# Mutating a minibinder against a Ponticaulis transcriptional regulator

The target is a transcriptional regulator from Ponticaulis, or possibly one domain of it.

Target sequence: MTSVDKYTIELEKTLKGFSALAQDTRLRTFCLLMKAGPDGLPAGKIANTLDVTPNKLTAHLNVLTDADLLNVERQGRNMIYSVNRDEIATLMRRFTENCCEGAPECAGELVSEA

Starting binder: SLIDLIEEYAKAPDSEKEEIMKRIVRSAEEELKDEESDKEMVFFFVAFAVIIAAYNGGFSPELRKEIREAYKKARKAFQ

The predicted pose of the binder on its target:
């Protein structure tokens, strides 16, 4: 794998993480789970709190989980969602390594080329 | 709180987003001063602000400067 190929793959992973949060319901879900802490919440509680249908929420949870922003774990009869703090740390390392000291102008070029 | 401001940003019309982002940046800088704050998540949301400004944003030059400065502070606090 060339260094250009690795750079492109790391950029795509970074953009996937932040793009998963670029939607109202997903951002609200993430914030709710941040407030819930490491214990997390079951999907039914999330749906009730955000006043969204279970089907719509399931689709959003899948996007967040596929981006590795959430963990899902079985606790008894419930599937519990929580923020994936390890992936947040990894995503931040990728961002700092690939994005020109946080300059939005530079980050915009990276987003356009992806 | 910072999280509450992020939720407000998510719901707001485009015309209000720049002003709410200024509040987010200022709240993040205040949380960096708090010894008990979650520095990793503050840094994450400041990085999210950088991406938002780059991706969809015609934020003012003044706001872009505030975001860059907040990012540098948050990065140091996280490392």
């Amino acid at each position: 794998m060339t260094s250009v190929d690795k750079y492109t793959i790391e950029l795509e992973k970074t953009l996937k993480g932040f793009s998963a949060l670029a939607q109202d319901t997903r951002l609200r879900t993430f914030c709710l789970l941040m407030k819930a802490g490491p214990d997390g919440l079951p999907a039914g509680k999330i749906a009730n709190t955000l006043d969204v249908t279970p089907n719509k929420l399931t689709a959003h949870l899948n996007v967040l989980t596929d981006a590795d922003l959430l963990n899902v774990e079985r606790q008894g009869r419930n599937m519990i969602y929580s923020v994936n703090r390890d992936e947040i740390a990894t995503l931040m390392r990728r961002f700092t390594e690939n994005c020109c000291e946080g300059a939005p102008e530079c980050a915009g070029e990276l987003v356009s080329e992806a | 709180s910072l999280i509450d401001l992020i939720e407000e940003y998510a719901k707001a019309p485009d015309s209000e987003k720049e002003e709410i982002m200024k509040r987010i940046v200022r709240s993040a800088e205040e949380e960096l001063k708090d010894e008990e704050s979650d520095k990793e998540m503050v840094f994450f949301f400041v990085a999210f602000a950088v991406i938002i400004a780059a991706y969809n944003g015609g934020f003012s030059p003044e706001l872009r400067k505030e975001i860059r400065e907040a990012y540098k502070k948050a990065r140091k606090a996280f490392q």

Every verdict on binding here rests on predicted structures, so the complexes and outcomes alike are computed, not measured.

## Mutant 1: I51V and K72R

After I51V and K72R, the predicted affinity for the target is higher than the starting binder's. On binder helix 3, Ile51 lies against the target's Phe18 and Phe95; the smaller valine keeps both and also meets Leu15. Position 72, on binder helix 4, has no consistent partner as lysine or arginine. Valine may fit more comfortably, but neither mutation can take the credit alone. Both are kept, and this design becomes the parent.

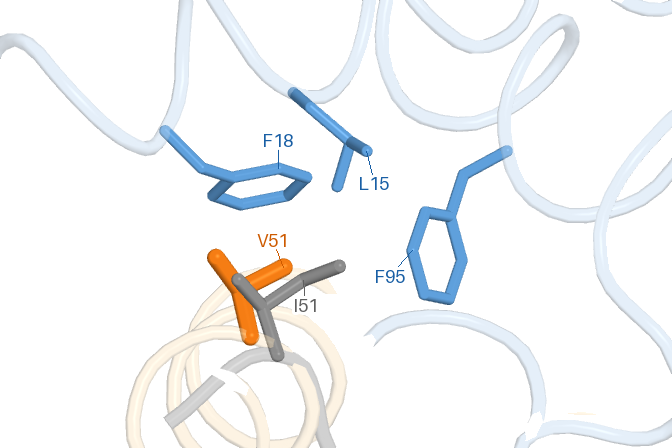
I51V, with the old side chain in gray, the new one in orange, and target Leu15, Phe18 and Phe95 in blue. These views use one predicted model apiece and draw its polar contacts as dashes; the discussion ignores those that don't recur across predictions.

## Mutant 2: R68Q

The binder is changed by R68Q, and predicted binding improves. On helix 4, Arg68 rests on target Pro104 and forms a salt bridge with Glu105. Glutamine lies instead against Gly102 and Ala103 in the target's loop, while binder Phe44 loses touch with target Leu91. A shorter, neutral side chain seems to suit this loop well enough to outweigh the lost ion pair. R68Q joins the parent.

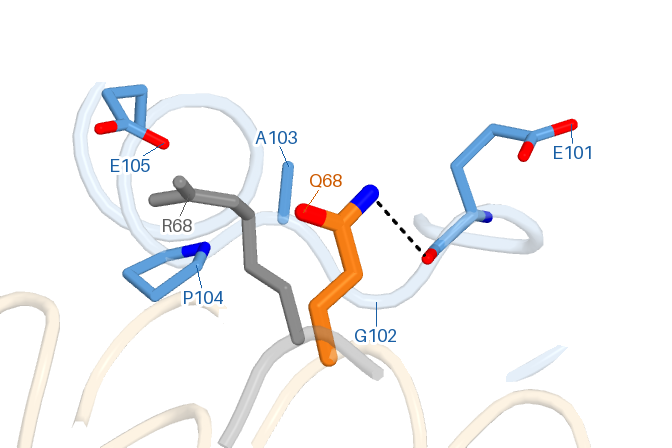
R68Q beside the target stretch from Glu101 to Glu105.

## Mutant 3: A10E and F44Y

For the A10E and F44Y variant, the interface is predicted to bind far worse. In the parent, Ala10 touches target Leu27 and Arg28, and binder Phe44 sits among target Phe18, Leu21, Phe30, Ile88 and Met92. The mutant cannot be placed reliably, so there are no new contacts to read. Burying a hydroxyl in that nonpolar pocket could be costly, though the glutamate may also be responsible. The parent stays.

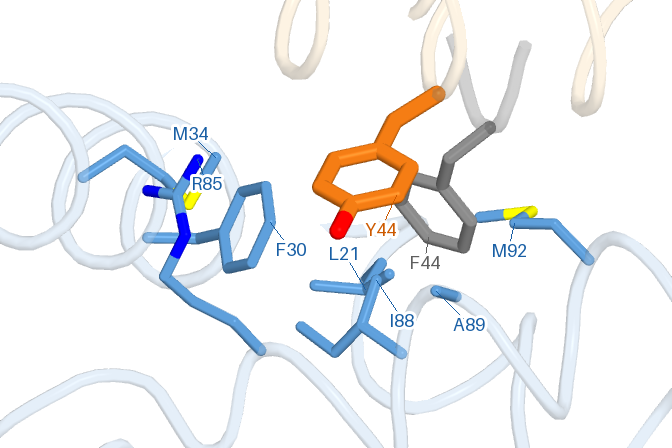
F44Y among target residues including Leu21, Phe30, Ile88 and Met92.

## Mutant 4: R75V

After R75V, the computed affinity is far lower. Arg75 reaches from binder helix 4 to target Thr96 and Cys100, whereas valine only grazes target Gly102. New contacts appear elsewhere, with the target's Leu110 and Val111, but evidently do not compensate. The position probably needs arginine's reach or its polar tip, and the parent keeps it.

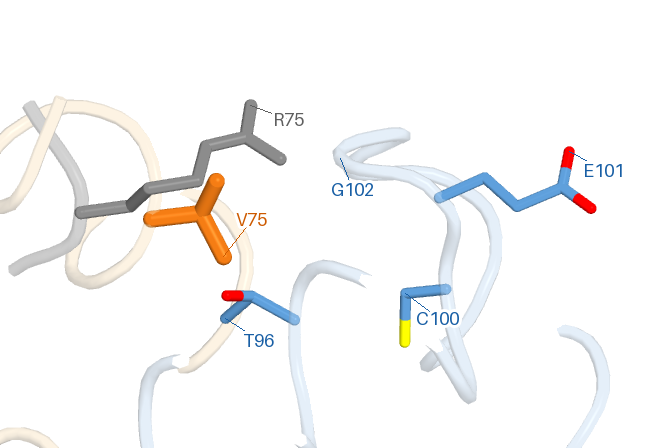
R75V with target Thr96, Cys100, Glu101 and Gly102.

## Mutant 5: A54L

The binder takes A54L, and what follows is weaker predicted binding. Ala54, on helix 3, sits against target Pro104 and Ala107. Leucine meets target Leu110 instead, and binder Val50 and Gln68 pick up target Leu110 and Val111, respectively. The extra bulk seems to disturb how the target's C-terminal helix lies on the binder. Alanine is retained.

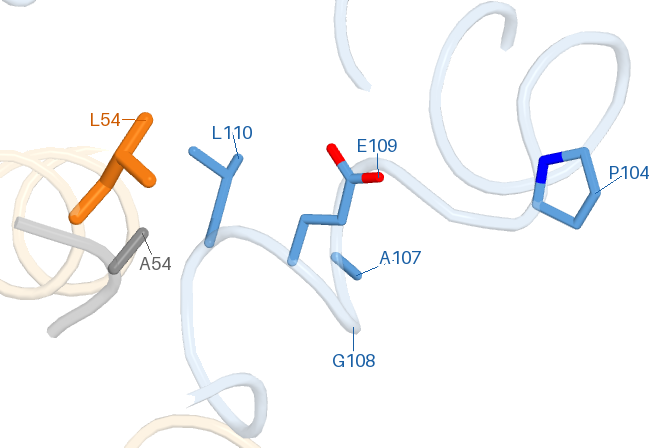
A54L near target Pro104, Ala107 and Leu110.

## Mutant 6: M41W

For the M41W variant, the modelled interface binds far worse. Binder Met41 lies against target Phe30, Met34 and Arg85; tryptophan keeps these and adds Val83 and Ile88. Its neighbours are affected, however: binder Phe45 trades target Phe30 for Met34, and binder Glu40 loses target Ala89. The rigid ring probably crowds a site that flexible methionine fits, so touching more of the target brings no benefit. The mutation is dropped.

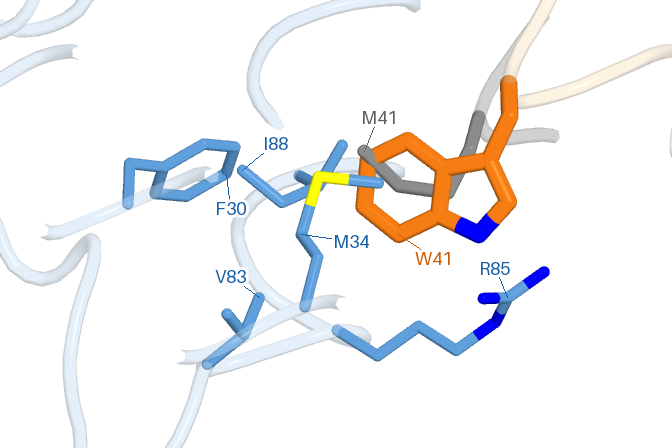
M41W with target Phe30, Met34, Val83, Arg85 and Ile88.

## Mutant 7: F43I

After F43I, the expected affinity falls steeply. In the parent, Phe43 on helix 3 covers target Met92 and Thr96; with isoleucine, no trustworthy bound arrangement emerges. A shorter, branched side chain presumably cannot replace the ring's broad face, although there are no mutant contacts to confirm this. Phe43 stays in the parent.

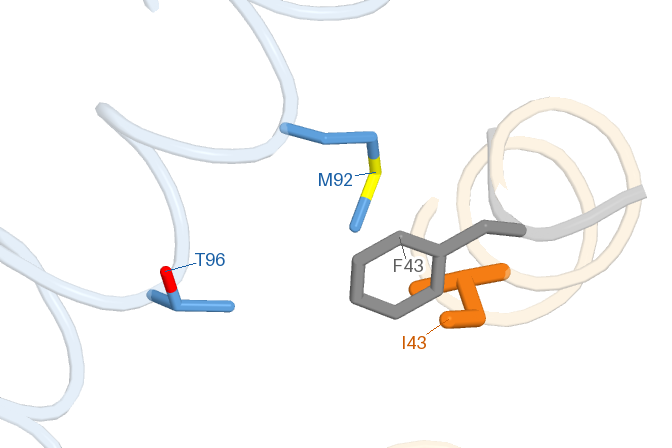
F43I opposite target Met92 and Thr96.

## Mutant 8: E40L

The binder is changed by E40L, and the predicted result is stronger binding. Near the start of helix 3, Glu40 pairs with target Arg85 while lying against Ile88 and Ala89. Leucine gives up the salt bridge, keeps the nonpolar contacts and adds target Met92. Binder Phe44 also regains target Leu91, while binder Met41 loses target Arg85. Extending the hydrophobic patch appears to be worth more than the charge pair. E40L is carried into the new parent.

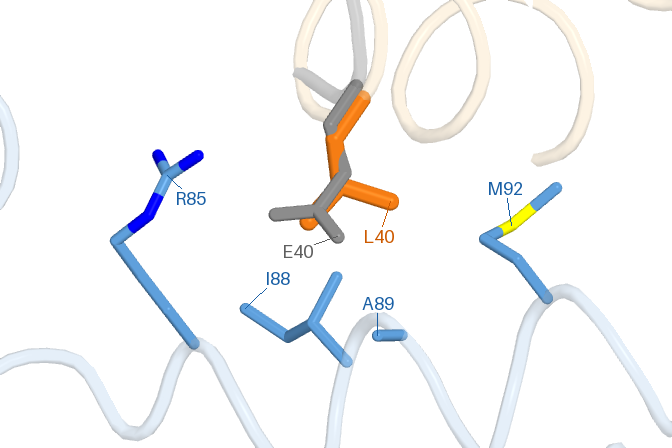
E40L with target Arg85, Ile88, Ala89 and Met92.

## Mutant 9: K11T and L40R

With K11T and L40R, the interface is expected to bind far worse. The parent's Lys11 lies along target Arg28, and its Leu40 against target Ile88, Ala89 and Met92; the mutant's placement is uncertain. Arginine would bring a positive charge onto that nonpolar patch, near target Arg85. That is a plausible penalty, but it cannot be separated from the loss of the lysine. Neither mutation is kept.

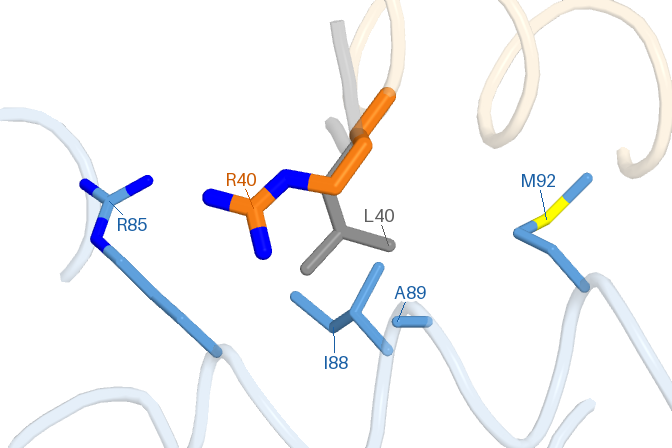
L40R facing target Arg85, Ile88, Ala89 and Met92.

## Mutant 10: F44V

After F44V, the predicted affinity is much lower. Binder Phe44 fills a pocket lined by target Phe18, Leu21, Phe30, Ile88, Leu91 and Met92, of which valine reaches only Met92. This single mutation suggests that being hydrophobic is not enough here: the side chain must also span the pocket. The parent is unchanged.

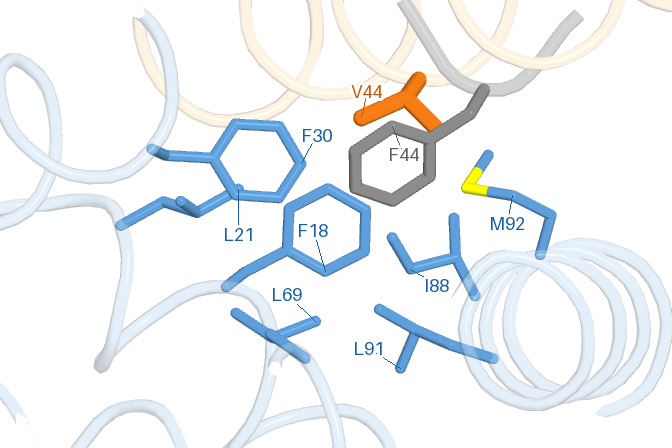
F44V among target residues including Phe18, Leu21, Phe30, Ile88, Leu91 and Met92.

## Mutant 11: K17R and L40A

The binder receives K17R and L40A, and computed binding is severely impaired. On helix 2, Lys17 only brushes target Asp24, whereas arginine forms a salt bridge with it. Alanine at binder position 40 keeps target Ala89 but loses Ile88 and Met92. Elsewhere, binder Phe48 and Phe78 gain contacts, while Val50 and Val51 come away from target Phe95. Lost hydrophobic packing is a likely cause, though neither mutation is tested alone. Both are discarded.

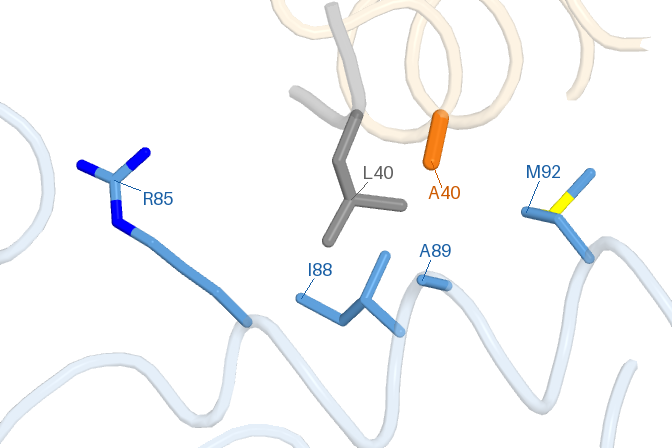
L40A beside target Arg85, Ile88, Ala89 and Met92.

## Mutant 12: I6Q

For the I6Q variant, the modelled interface binds worse. Ile6, on binder helix 1, rests on target Leu27 and Cys31, which glutamine scarcely reaches. Contacts also move at the far end of binder helix 3, toward target Leu110 and Val111. A polar amide is probably a poor substitute for isoleucine on this nonpolar surface. The parent stands.

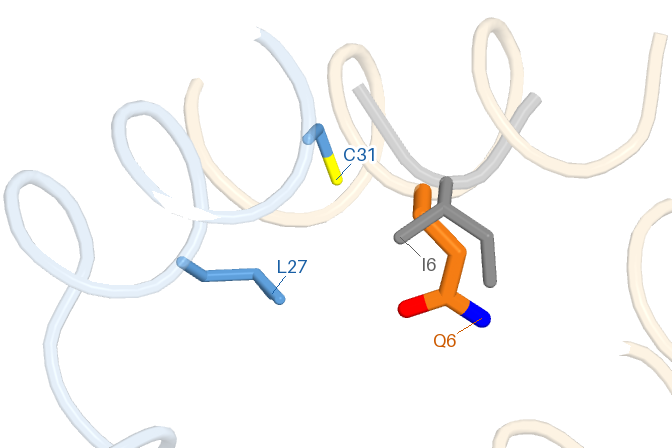
I6Q with target Leu27 and Cys31.

## Mutant 13: E7D and L40Y

After E7D and L40Y, the computed affinity drops sharply. The parent's Glu7 touches target Cys31 and pairs with Lys35, while its Leu40 covers target Ile88, Ala89 and Met92. No dependable complex is obtained for the mutant. Aspartate may be too short for the salt bridge, or tyrosine too large for the leucine's site, but the cause remains unresolved. Neither goes forward.

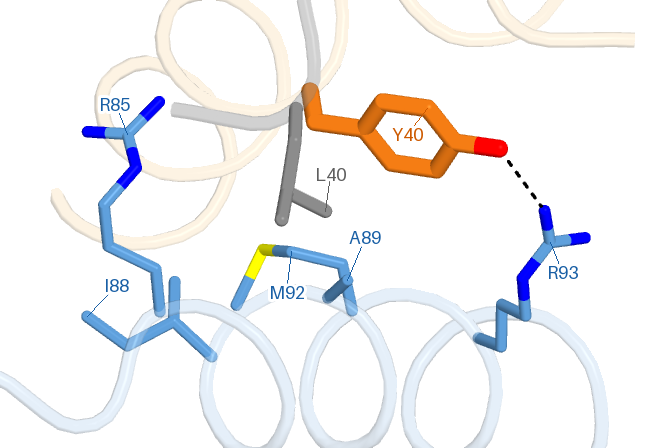
L40Y with target Arg85, Ile88, Ala89, Met92 and Arg93.

## Mutant 14: A10W and A47V

The binder is changed by A10W and A47V, and a large loss of predicted binding follows. Binder Ala10 touches target Leu27 and Arg28; tryptophan keeps Leu27 and exchanges Arg28 for Ala22. Binder Val47 retains the alanine's partners, target Phe18, Met92 and Phe95. The whole binder shifts, however, taking its Val50 and Val51 off target Phe95 and bringing the positive charge of its Lys11 close to that of target Arg28. Either enlarged side chain could be acting as a wedge. Both alanines are retained.

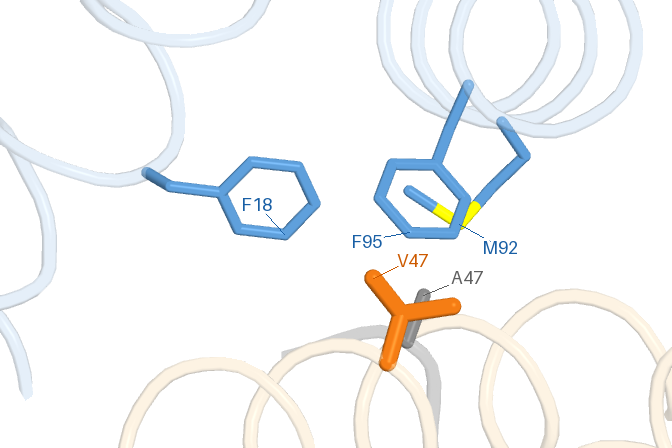
A47V against target Phe18, Met92 and Phe95.

## Mutant 15: E7D and F44A

For the E7D and F44A variant, the interface is predicted to bind far worse. Binder Asp7 pairs with target Arg28, abandoning the glutamate's contacts with Cys31 and Lys35. Binder Ala44 reaches only Met92 of the target pocket, and the binder shifts position. Given F44V, the emptied pocket could well account for the loss, leaving the effect of E7D unknown. The parent is kept.

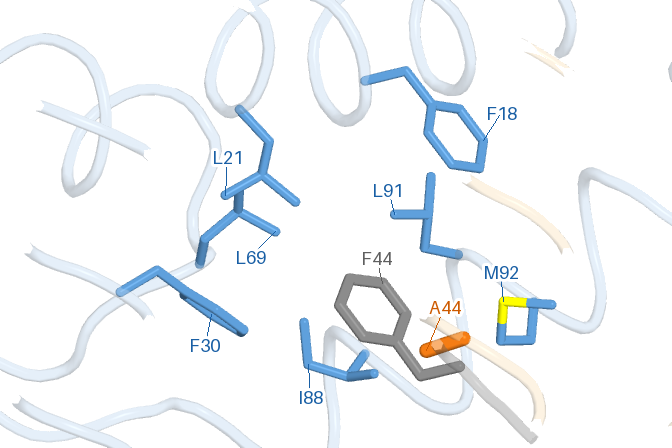
F44A with target residues including Phe18, Leu21, Phe30, Ile88, Leu91 and Met92.

## Mutant 16: F45L and R72K

After F45L and R72K, the expected affinity is lower. Binder Phe45 contacts target Phe30, whereas leucine meets Met34. In the current parent, Arg72 forms a salt bridge with target Glu101, which lysine hardly touches. Binder Arg75 also loses its hydrogen bond to the backbone of target Cys100. Either the aromatic or the polar losses could matter, and both mutations are dropped.

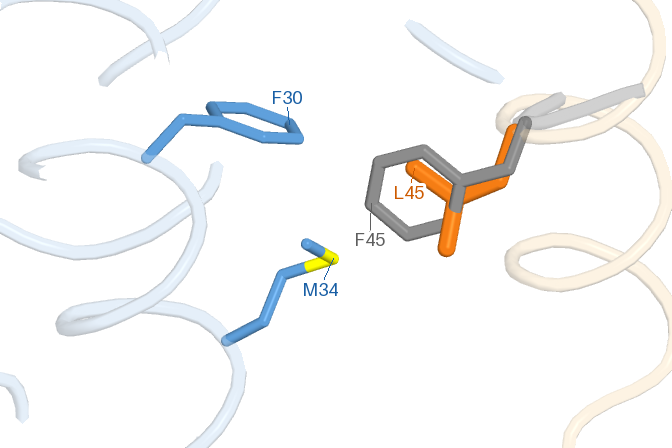
F45L near target Phe30 and Met34.

## Mutant 17: F45I

The binder takes F45I alone, and modelled binding weakens. Where binder Phe45 meets target Phe30, isoleucine finds no lasting partner. Both aliphatic replacements thus lose that contact, suggesting that it takes the ring's length and shape. Phenylalanine stays.

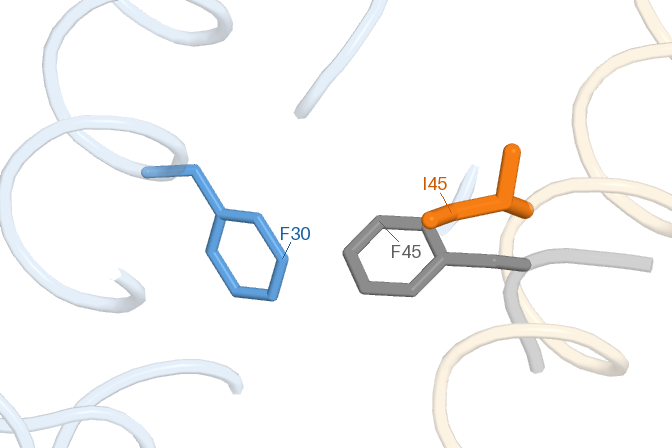
F45I beside target Phe30.

## Mutant 18: I3Y and Y71F

With I3Y and Y71F, the interface is computed to bind worse. Binder Ile3 touches target Cys31, Met34 and Lys35, and tyrosine loses Cys31. Binder Tyr71 lies against target Phe95, Glu101 and Gly102 and hydrogen bonds to the backbone of Cys99. Phenylalanine lacks that bond and contacts target Phe95 and Ala107, with nearby packing rearranged. The hydroxyl may help position the target's loop, but I3Y could share the blame. Neither is kept.

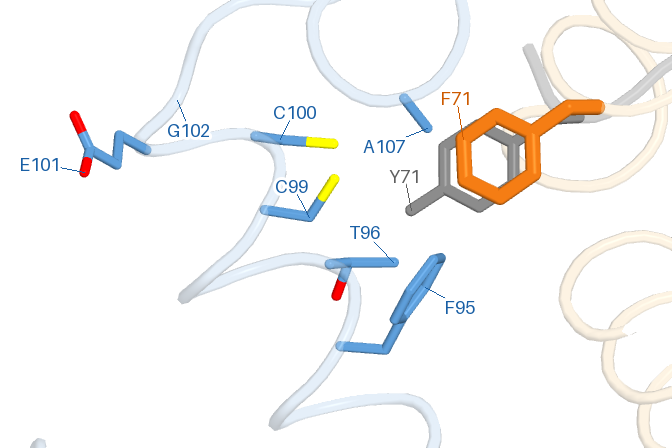
Y71F with target residues including Phe95, Cys99, Glu101, Gly102 and Ala107.

## The final design

The best design is mutant 8, which carries E40L, I51V, R68Q and K72R. It is predicted to bind far better than the starting binder, and its interface is modelled with confidence.

Final binder: SLIDLIEEYAKAPDSEKEEIMKRIVRSAEEELKDEESDKLMVFFFVAFAVVIAAYNGGFSPELRKEIQEAYRKARKAFQ

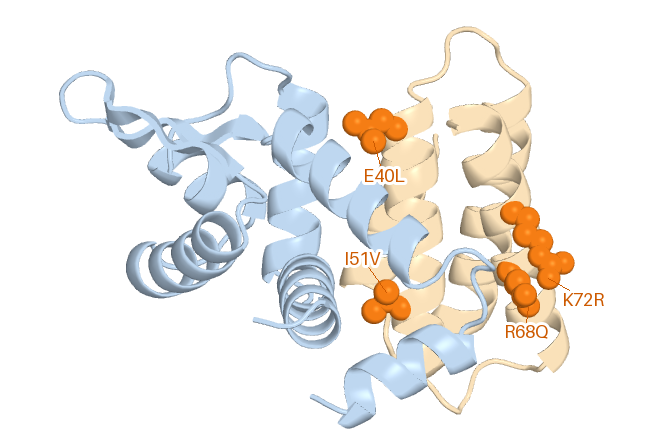
The final complex, with the target in pale blue, the binder in pale orange and the side chains that differ from the start as orange spheres.

## What this target wants from a binder

The predictions favor a hydrophobic face on binder helix 3, centred on Phe44 in the pocket around target Phe18, Phe30 and Met92. Beside it, they prefer phenylalanine at binder positions 43 and 45, flexible methionine at 41 and leucine at 40. Small side chains complete the face: alanine at 54 and, on the evidence of paired mutations only, alanine at 47 and valine at 51.

On binder helix 1, they favor nonpolar Ile6 against target Leu27 and Cys31; the binder's Ile3, Glu7, Ala10 and Lys11 also make contact, though none is tested alone. On helix 4, they favor polar groups that reach the target's loop. Binder Gln68, Tyr71 and Arg75 hydrogen bond to its backbone, and Arg72 pairs with target Glu101, with the clearest evidence at positions 68 and 75.

The models argue against replacing the helix 3 phenylalanines with smaller side chains, adding bulk at 41 or 54, making position 6 polar, or shortening Arg75 to valine. A new salt bridge or extra contacts with target Leu110 and Val111 are no assurance of better predicted binding when existing packing is lost.